The starting design is a 66-residue helical minibinder that lays its first and third helices against the mannitol-specific phosphotransferase enzyme IIA component from Actinomycetes.

Target sequence: MPENSILQPSSVRLGLASVSKQEAIRMCAQVLVDCGAATEDYFAGMLAREQQISTYLGEGVAIPHGTNEARAHIRSAALGFLQFPDGIDWDGNEVKVCIPIASASDEHLGILASLAEALMEPEAAERLRVTDSVAEVIDLLTPAEEN

Starting binder: NDDDDSAIDVFEKIIKIIQVLFEALREGDDEDVEEIFEEIAEDFDGEHKPLVRAIMRRLLRKFRKQ

In silico complex, binder last:
Amino acid sequence: MPENSILQPSSVRLGLASVSKQEAIRMCAQVLVDCGAATEDYFAGMLAREQQISTYLGEGVAIPHGTNEARAHIRSAALGFLQFPDGIDWDGNEVKVCIPIASASDEHLGILASLAEALMEPEAAERLRVTDSVAEVIDLLTPAEEN
Amino acid sequence: NDDDDSAIDVFEKIIKIIQVLFEALREGDDEDVEEIFEEIAEDFDGEHKPLVRAIMRRLLRKFRKQ
Repeated sequence: MPENSILQPSSVRLGLASVSKQEAIRMCAQVLVDCGAATEDYFAGMLAREQQISTYLGEGVAIPHGTNEARAHIRSAALGFLQFPDGIDWDGNEVKVCIPIASASDEHLGILASLAEALMEPEAAERLRVTDSVAEVIDLLTPAEEN
Repeated sequence: NDDDDSAIDVFEKIIKIIQVLFEALREGDDEDVEEIFEEIAEDFDGEHKPLVRAIMRRLLRKFRKQ
């Protein structure tokens, strides 16, 4: 993630008011559109993917992403980070962090592993759910063990 | 589109691995995790198998340190 800057500071949205699951997914798609990673048509693919099998990951985190067919609407790899401190009802699970994913190739698969590793650290996961610092989000999601 | 179907399958398989791992963290029971990971790895025979296995080893190592 550091070499490609897959998560831009402008794609980190903190302190968001709680909304419905569908509206959160719309906001997630819009973040990817705003940074140029996806077209407006990606939202429908993200919604369809969530309806197949939920993208709830665990630890208060969902990872909205599109169906395979929706990859046609991806222009480059990117992540967003949307924080809902008061929680969203995600089909009975509480979600406080949505991390939308635009990916069209396998060269960024390692980012999923790095994301999971960060979320396995309870203190780091809690900071992601409550922080008001964009820099802290990027720091916590940047791999630190390269050397 | 000439994209590789195995790359698409790998993305979703890694997501499923991560979901299984976080379910195990919630339950506090790690005995099933290694067995499930091995079943997923054995079921996957695409050209990305070494990458999937490397990612699985990273995640298991982190999980064990909890």

The structures and every effect on binding described here come from computation, not experiment.

Along helix 1, the binder's Phe11, Ile14, Ile15, Ile18 and Phe22 cover a hydrophobic surface that includes target Leu57, Ile63, Ile101, Leu109 and Leu112. Binder Leu21 rests on target Met120, and binder Glu12 pairs with target Arg49 and hydrogen-bonds to target His65. Helix 3 follows the target helix running from Asp106 to Met120, with binder Arg58 and Lys62 forming salt bridges to target Glu117 and Glu121.

Round 1 puts glycine in place of binder Asp3, giving a predicted hit comparable to the starting design, which remains the baseline. Neither residue holds a lasting contact with the target from this loop, so the acidic side chain appears dispensable.

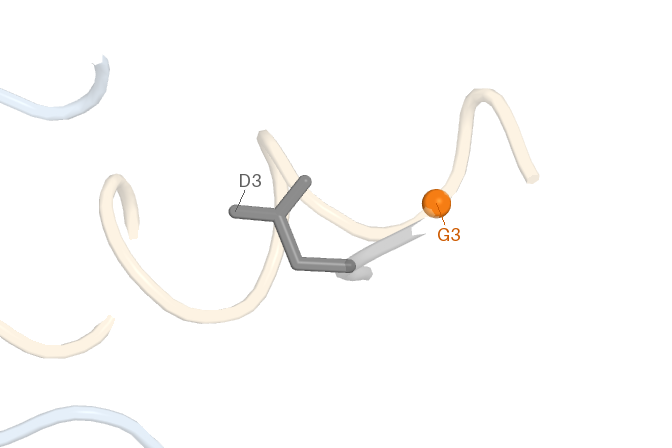
Glycine in place of Asp3, with the old binder overlaid on the new pose; close-ups show the old side chain gray, the new one orange and target residues blue, though none is near enough here. These views use one predicted model apiece and draw its polar contacts as dashes; the text goes by what most predictions agree on, which may be fewer bonds.

Valine in place of binder Phe22 likely makes a looser binder than the baseline. The ring spans target Leu57, Glu59, Ala116, Leu119 and Met120, whereas valine reaches only Gly58 and Glu59 in the target loop. It seems too short to bridge from that loop to the neighboring helix.

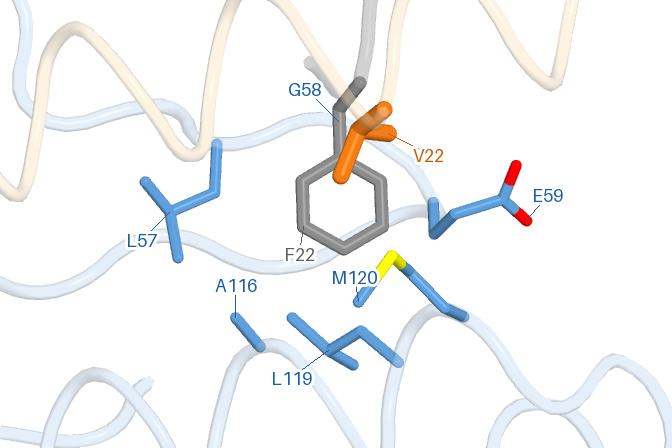
Valine in place of Phe22, beside target Leu57, Gly58, Glu59, Ala116, Leu119 and Met120.

For histidine in place of binder Leu21, asparagine in place of Arg26 and methionine in place of His48, the model expects binding to fall sharply. No reliable docked arrangement emerges. Leu21 had covered target Met120 and His48 had hydrogen-bonded to target Asp106, while Arg26 only grazed the target. Either of those losses could matter, but the swaps cannot be separated.

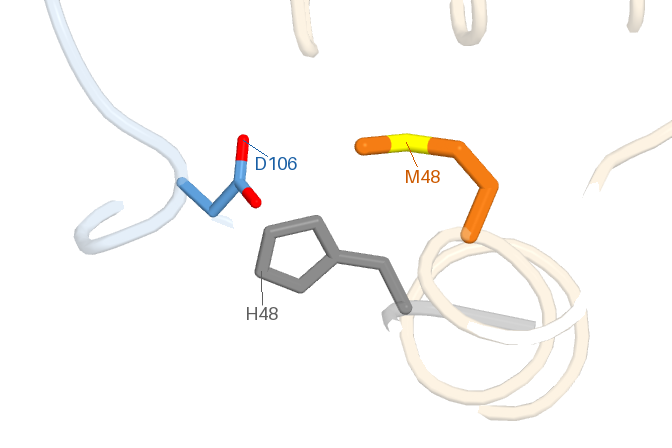
Methionine in place of His48, with target Asp106.

Round 4 combines isoleucine in place of binder Phe11, tryptophan in place of Leu21 and asparagine in place of Arg26, and it greatly lowers predicted affinity. Again the binder cannot be placed with confidence. Reshaping the side chains that face target Ile101 and Met120 may spoil the hydrophobic fit, though no single swap can be blamed.

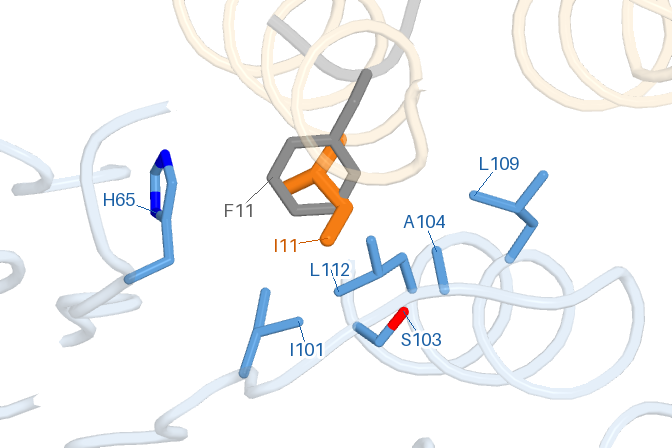
Isoleucine in place of Phe11, near target His65, Ile101, Leu109 and Leu112.

With methionine in place of binder Phe22, the computed outcome for target engagement is essentially no change, and the baseline stays. Methionine touches less of the target than the ring does, but still reaches both target Glu59 and Leu119. Set beside valine, this suggests that reach matters more here than aromaticity.

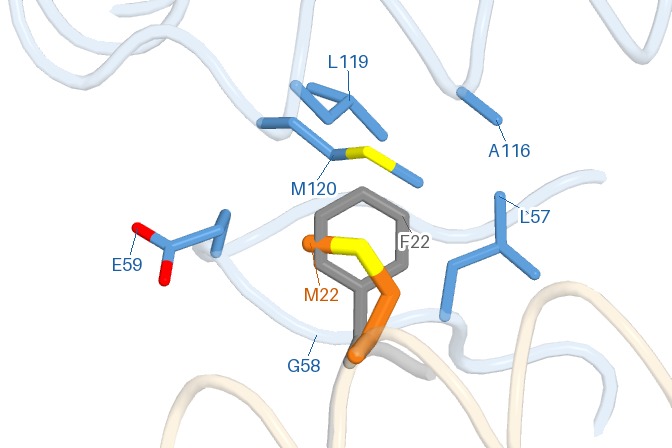
Methionine in place of Phe22, beside target Leu57, Glu59, Leu119 and Met120.

The expected effect on affinity of asparagine in place of binder Asp3, leucine in place of Ile18 and valine in place of Ile55 is detrimental. Binder Leu18 keeps target Leu57 and Ala116 but loses Leu112, and binder Val55 keeps target Ala113 but loses Leu109. Position 3 stays off the interface, so thinner packing against the target helix is the plausible cost.

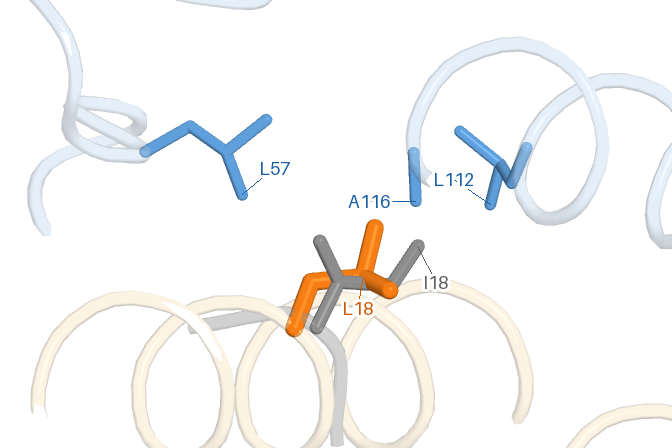
Leucine in place of Ile18, with target Leu57, Leu112 and Ala116.

A binder with lysine in place of Leu21, lysine in place of Arg26 and asparagine in place of Leu59 is a far weaker predicted hit than the baseline. There is no trustworthy pose to inspect. Both leucines had lain against target Met120, and I suspect that charged or polar groups make poor partners for its greasy side chain.

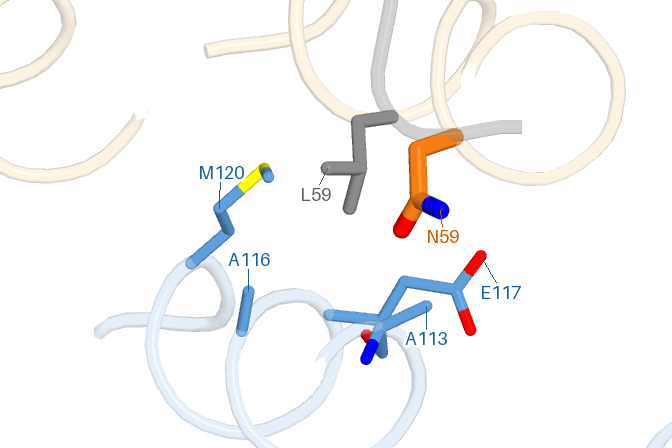
Asparagine in place of Leu59, overlaid on the earlier pose, with target Ala113, Ala116, Glu117 and Met120.

Tyrosine in place of binder Phe11 likely leaves the binder neither tighter nor looser, and is not kept. The ring retains target Ile101, Leu109 and Leu112 and adds a hydrogen bond to target Ser103. It gives up target His65, however, and binder Ile14 slips off target Leu109, so gains and losses may cancel.

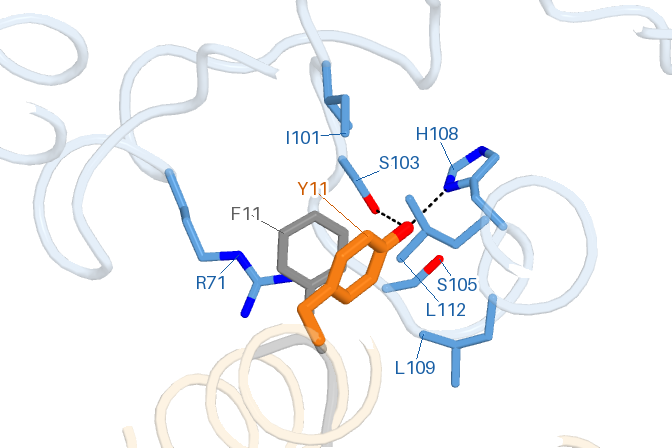
Tyrosine in place of Phe11, near target Ile101, Ser103, Leu109 and Leu112.

For leucine in place of binder Phe11, the model expects binding to rise, and this becomes the baseline. Leucine keeps target His65 and Ile101 while letting go of Leu109 and Leu112. Elsewhere, binder Leu51 meets target Asp106, and binder Leu25 touches target Met120 as Phe22 leaves it. Perhaps the smaller hydrophobe lets the helices seat better. The Leu25 contact is a weak explanation, since it also appears in neutral and losing rounds.

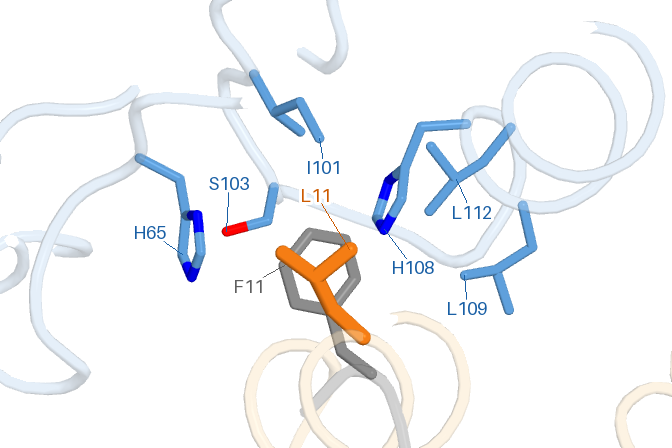
Leucine in place of Phe11, near target His65, Ile101, Leu109 and Leu112.

Round 10 brings glutamine in place of binder Ile8, leucine in place of Phe22 and glutamate in place of Asp43. Together they raise predicted affinity, and all are carried forward. Gln8 stays against target Asn68 and adds hydrogen bonds to the target's Gly66 backbone and Ser103. Leu22 still spans target Leu57, Glu59 and Leu119, while Glu43 lies off the interface. The new hydrogen bonds are an attractive explanation, but glutamine is not tested alone.

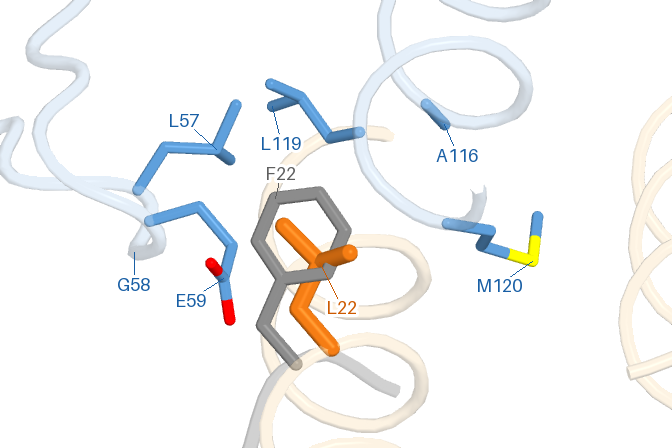
Leucine in place of Phe22, beside target Leu57, Glu59, Ala116 and Leu119.

With alanine in place of binder Leu21, the modelled outcome for engagement is a loss. Alanine still touches target Met120, presumably covering less of it. Binder Ile55 gains target Ala113, but binder Leu59 loses target Ala113 and Glu117, and binder Leu51 loses target Asp106. That suggests Leu21 also helps position helix 3.

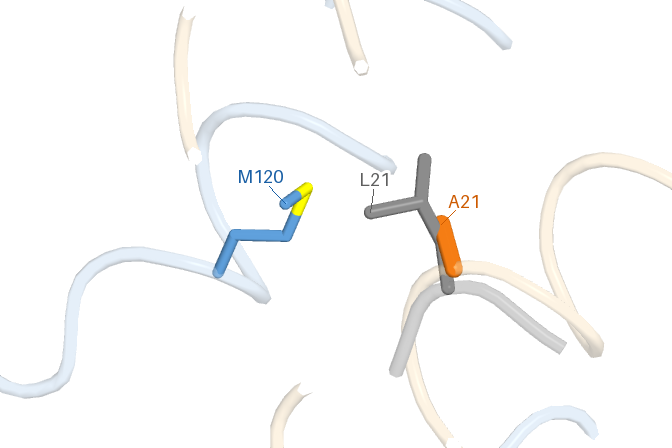
Alanine in place of Leu21, with target Met120.

The predicted effect on affinity of phenylalanine in place of binder Leu21 is detrimental. The ring lies against target Met120 just as leucine does, so the contacts alone do not explain the result. With both a smaller and a larger hydrophobe faring worse, I infer that this site is particular about shape.

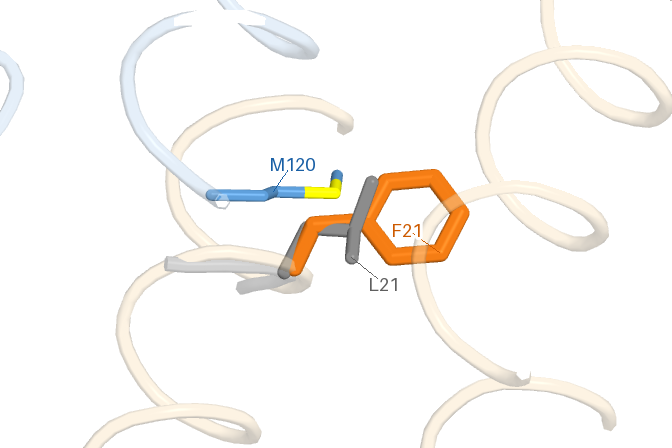
Phenylalanine in place of Leu21, with target Met120.

A binder with glutamate in place of Gln8, leucine in place of Ile15 and glutamine in place of Leu21 is computed to be a much weaker hit. The pose shifts, and Glu8 trades glutamine's hydrogen bonds for one to the backbone of target Ala104. Binder Leu15 leaves target Ile63 for Leu57, Ala116 and Met120, while binder Gln21 has no stable partner on the target. Helix 1 seems to have slid along the site, though which swap drives it is unclear.

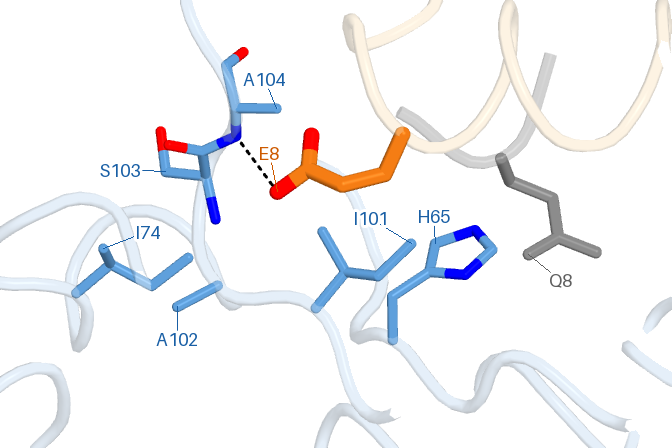
Glutamate in place of Gln8, with the old binder overlaid on the new pose, near target His65, Ile101, Ser103 and Ala104.

Arginine in place of binder Leu11 likely makes a looser binder. It keeps target His65, exchanges target Ile101 for His108, and brings its positive charge close to target Arg71. Binder Gln8 also loses its hold on target Gly66 and Asn68. Repulsion and lost hydrophobic packing probably both contribute.

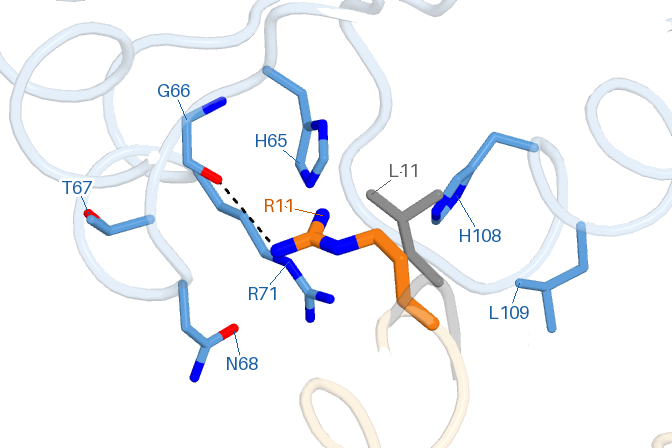
Arginine in place of Leu11, near target His65, Gly66, Asn68, Arg71 and His108.

For phenylalanine in place of binder Val33, binding is expected to rise, and the swap joins the baseline. Neither side chain engages the target from this spot on helix 2. Binder Leu22 gains target Met120, while binder Val10 loses target Leu109 and binder Leu59 loses target Ala116 and Glu117. The ring may adjust the binder's own packing, but the contacts give no clear account of the gain.

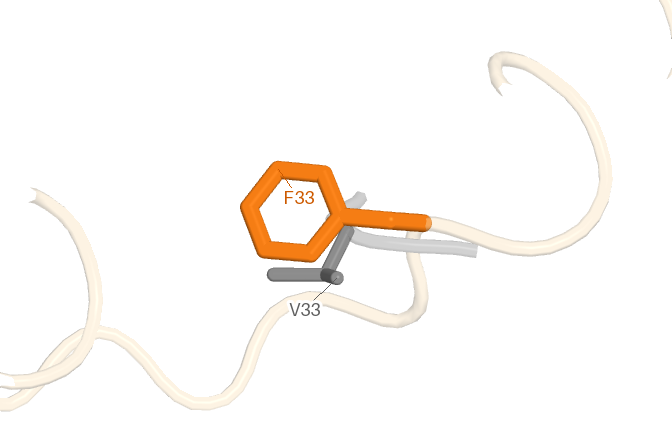
Phenylalanine in place of Val33, with no target residue close enough to draw.

Round 16 puts alanine in place of binder Leu21 on this new baseline, and it lowers predicted affinity steeply. This time alanine loses target Met120 altogether. Binder Leu59 leaves target Met120 and Ala113 for Ala116, and binder Arg58 also comes off target Ala113. Uncovering the methionine may explain why the penalty is larger than before.

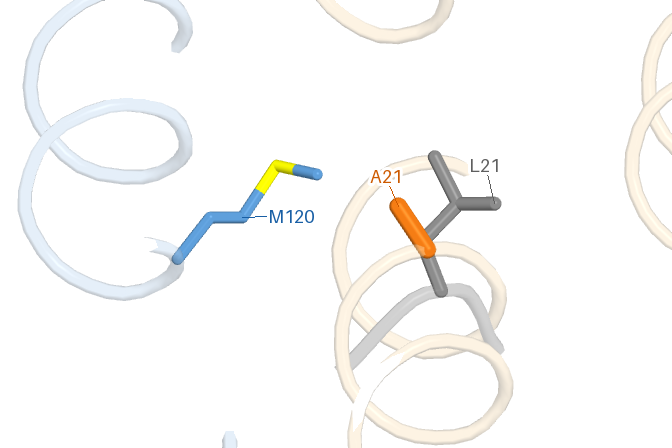
Alanine in place of Leu21 in round 16, with target Met120.

With leucine in place of binder Asp2, threonine in place of Ser6 and proline in place of Glu35, the computed outcome for engagement is an improvement, and all three are kept. None of these positions contacts the target consistently, before or after, but binder Asp5 gains a salt bridge to target Arg71. The swaps may reposition the binder's N-terminus, though their separate contributions are unknown.

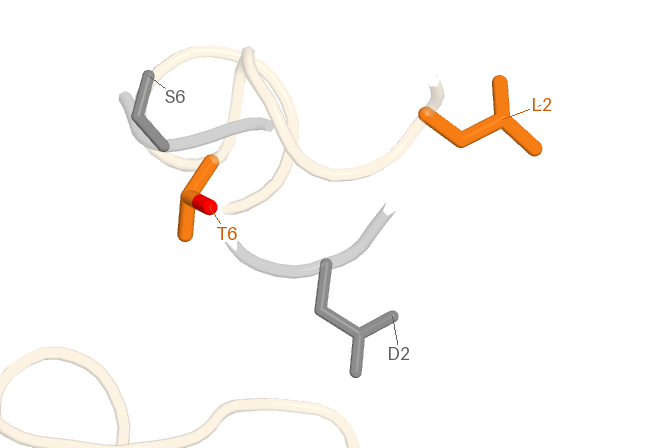
Leucine in place of Asp2 and threonine in place of Ser6, with the old binder overlaid on the new pose and no target residue near enough to draw.

For proline in place of binder Ala7, no real effect on affinity is expected, and the baseline stands. Alanine only brushes target Arg71, whereas proline sits against target Ala104 and Ser105. Binder Thr6 and Asp9 gain hydrogen bonds to target Asn68, but the bridge from binder Asp5 to target Arg71 goes, which looks like an even trade.

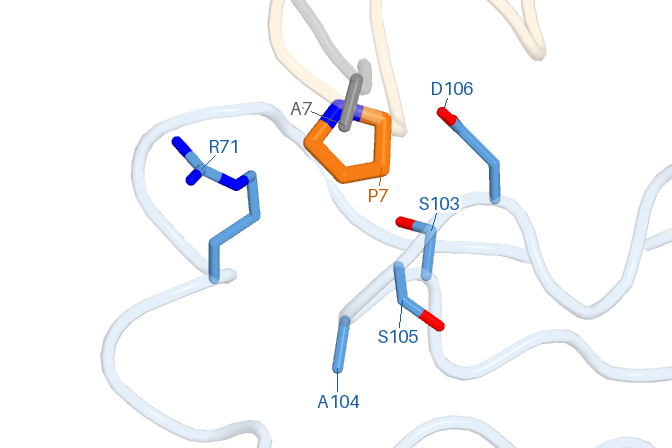
Proline in place of Ala7, near target Arg71, Ala104 and Ser105.

The best design overall is the one from round 17, with a confidently modelled interface and a predicted standing far above the start. It carries Leu2, Thr6, Gln8, Leu11, Leu22, Phe33, Pro35 and Glu43.

Final binder: NLDDDTAQDVLEKIIKIIQVLLEALREGDDEDFEPIFEEIAEEFDGEHKPLVRAIMRRLLRKFRKQ

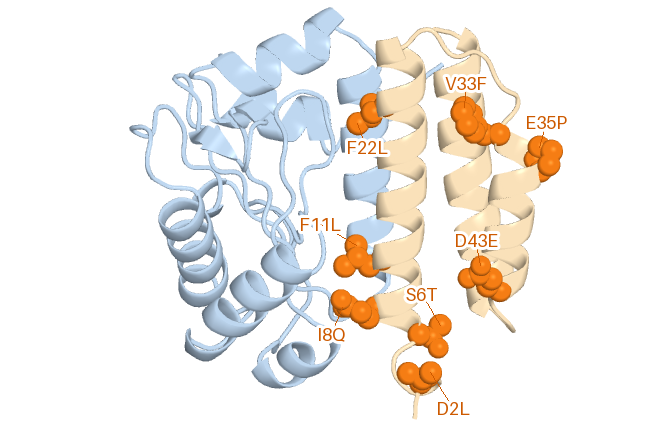
The whole final complex, with the target pale blue, the binder pale orange and side chains that differ from the start as orange spheres.

What the predictions favor against this target is an aliphatic stripe along binder helix 1. Leucine at 11 suits target His65 and Ile101 better than phenylalanine, tyrosine or arginine. Isoleucines at 14, 15 and 18 cover target Leu57, Ile63 and Leu112. Position 21 prefers leucine against target Met120, and position 22 appears to need a hydrophobe long enough to reach target Leu119. On helix 3, binder Leu51, Ile55 and Leu59 continue the packing along the target helix.

Around that core, the favored design keeps polar partners: a glutamine at 8 for the backbone of target Gly66, acids at 5 and 12 for target Arg71 and Arg49, and bases at 58 and 62 for target Glu117 and Glu121, although none is tested in isolation. Swaps away from the interface, such as phenylalanine at 33, can also help. The predictions argue against shrinking or enlarging binder Leu21, shortening position 22 to valine, and placing positive charge at 11 near target Arg71. Less directly, the combined swaps warn against polar residues facing target Met120 and against thinning the packing on target Leu109 and Leu112.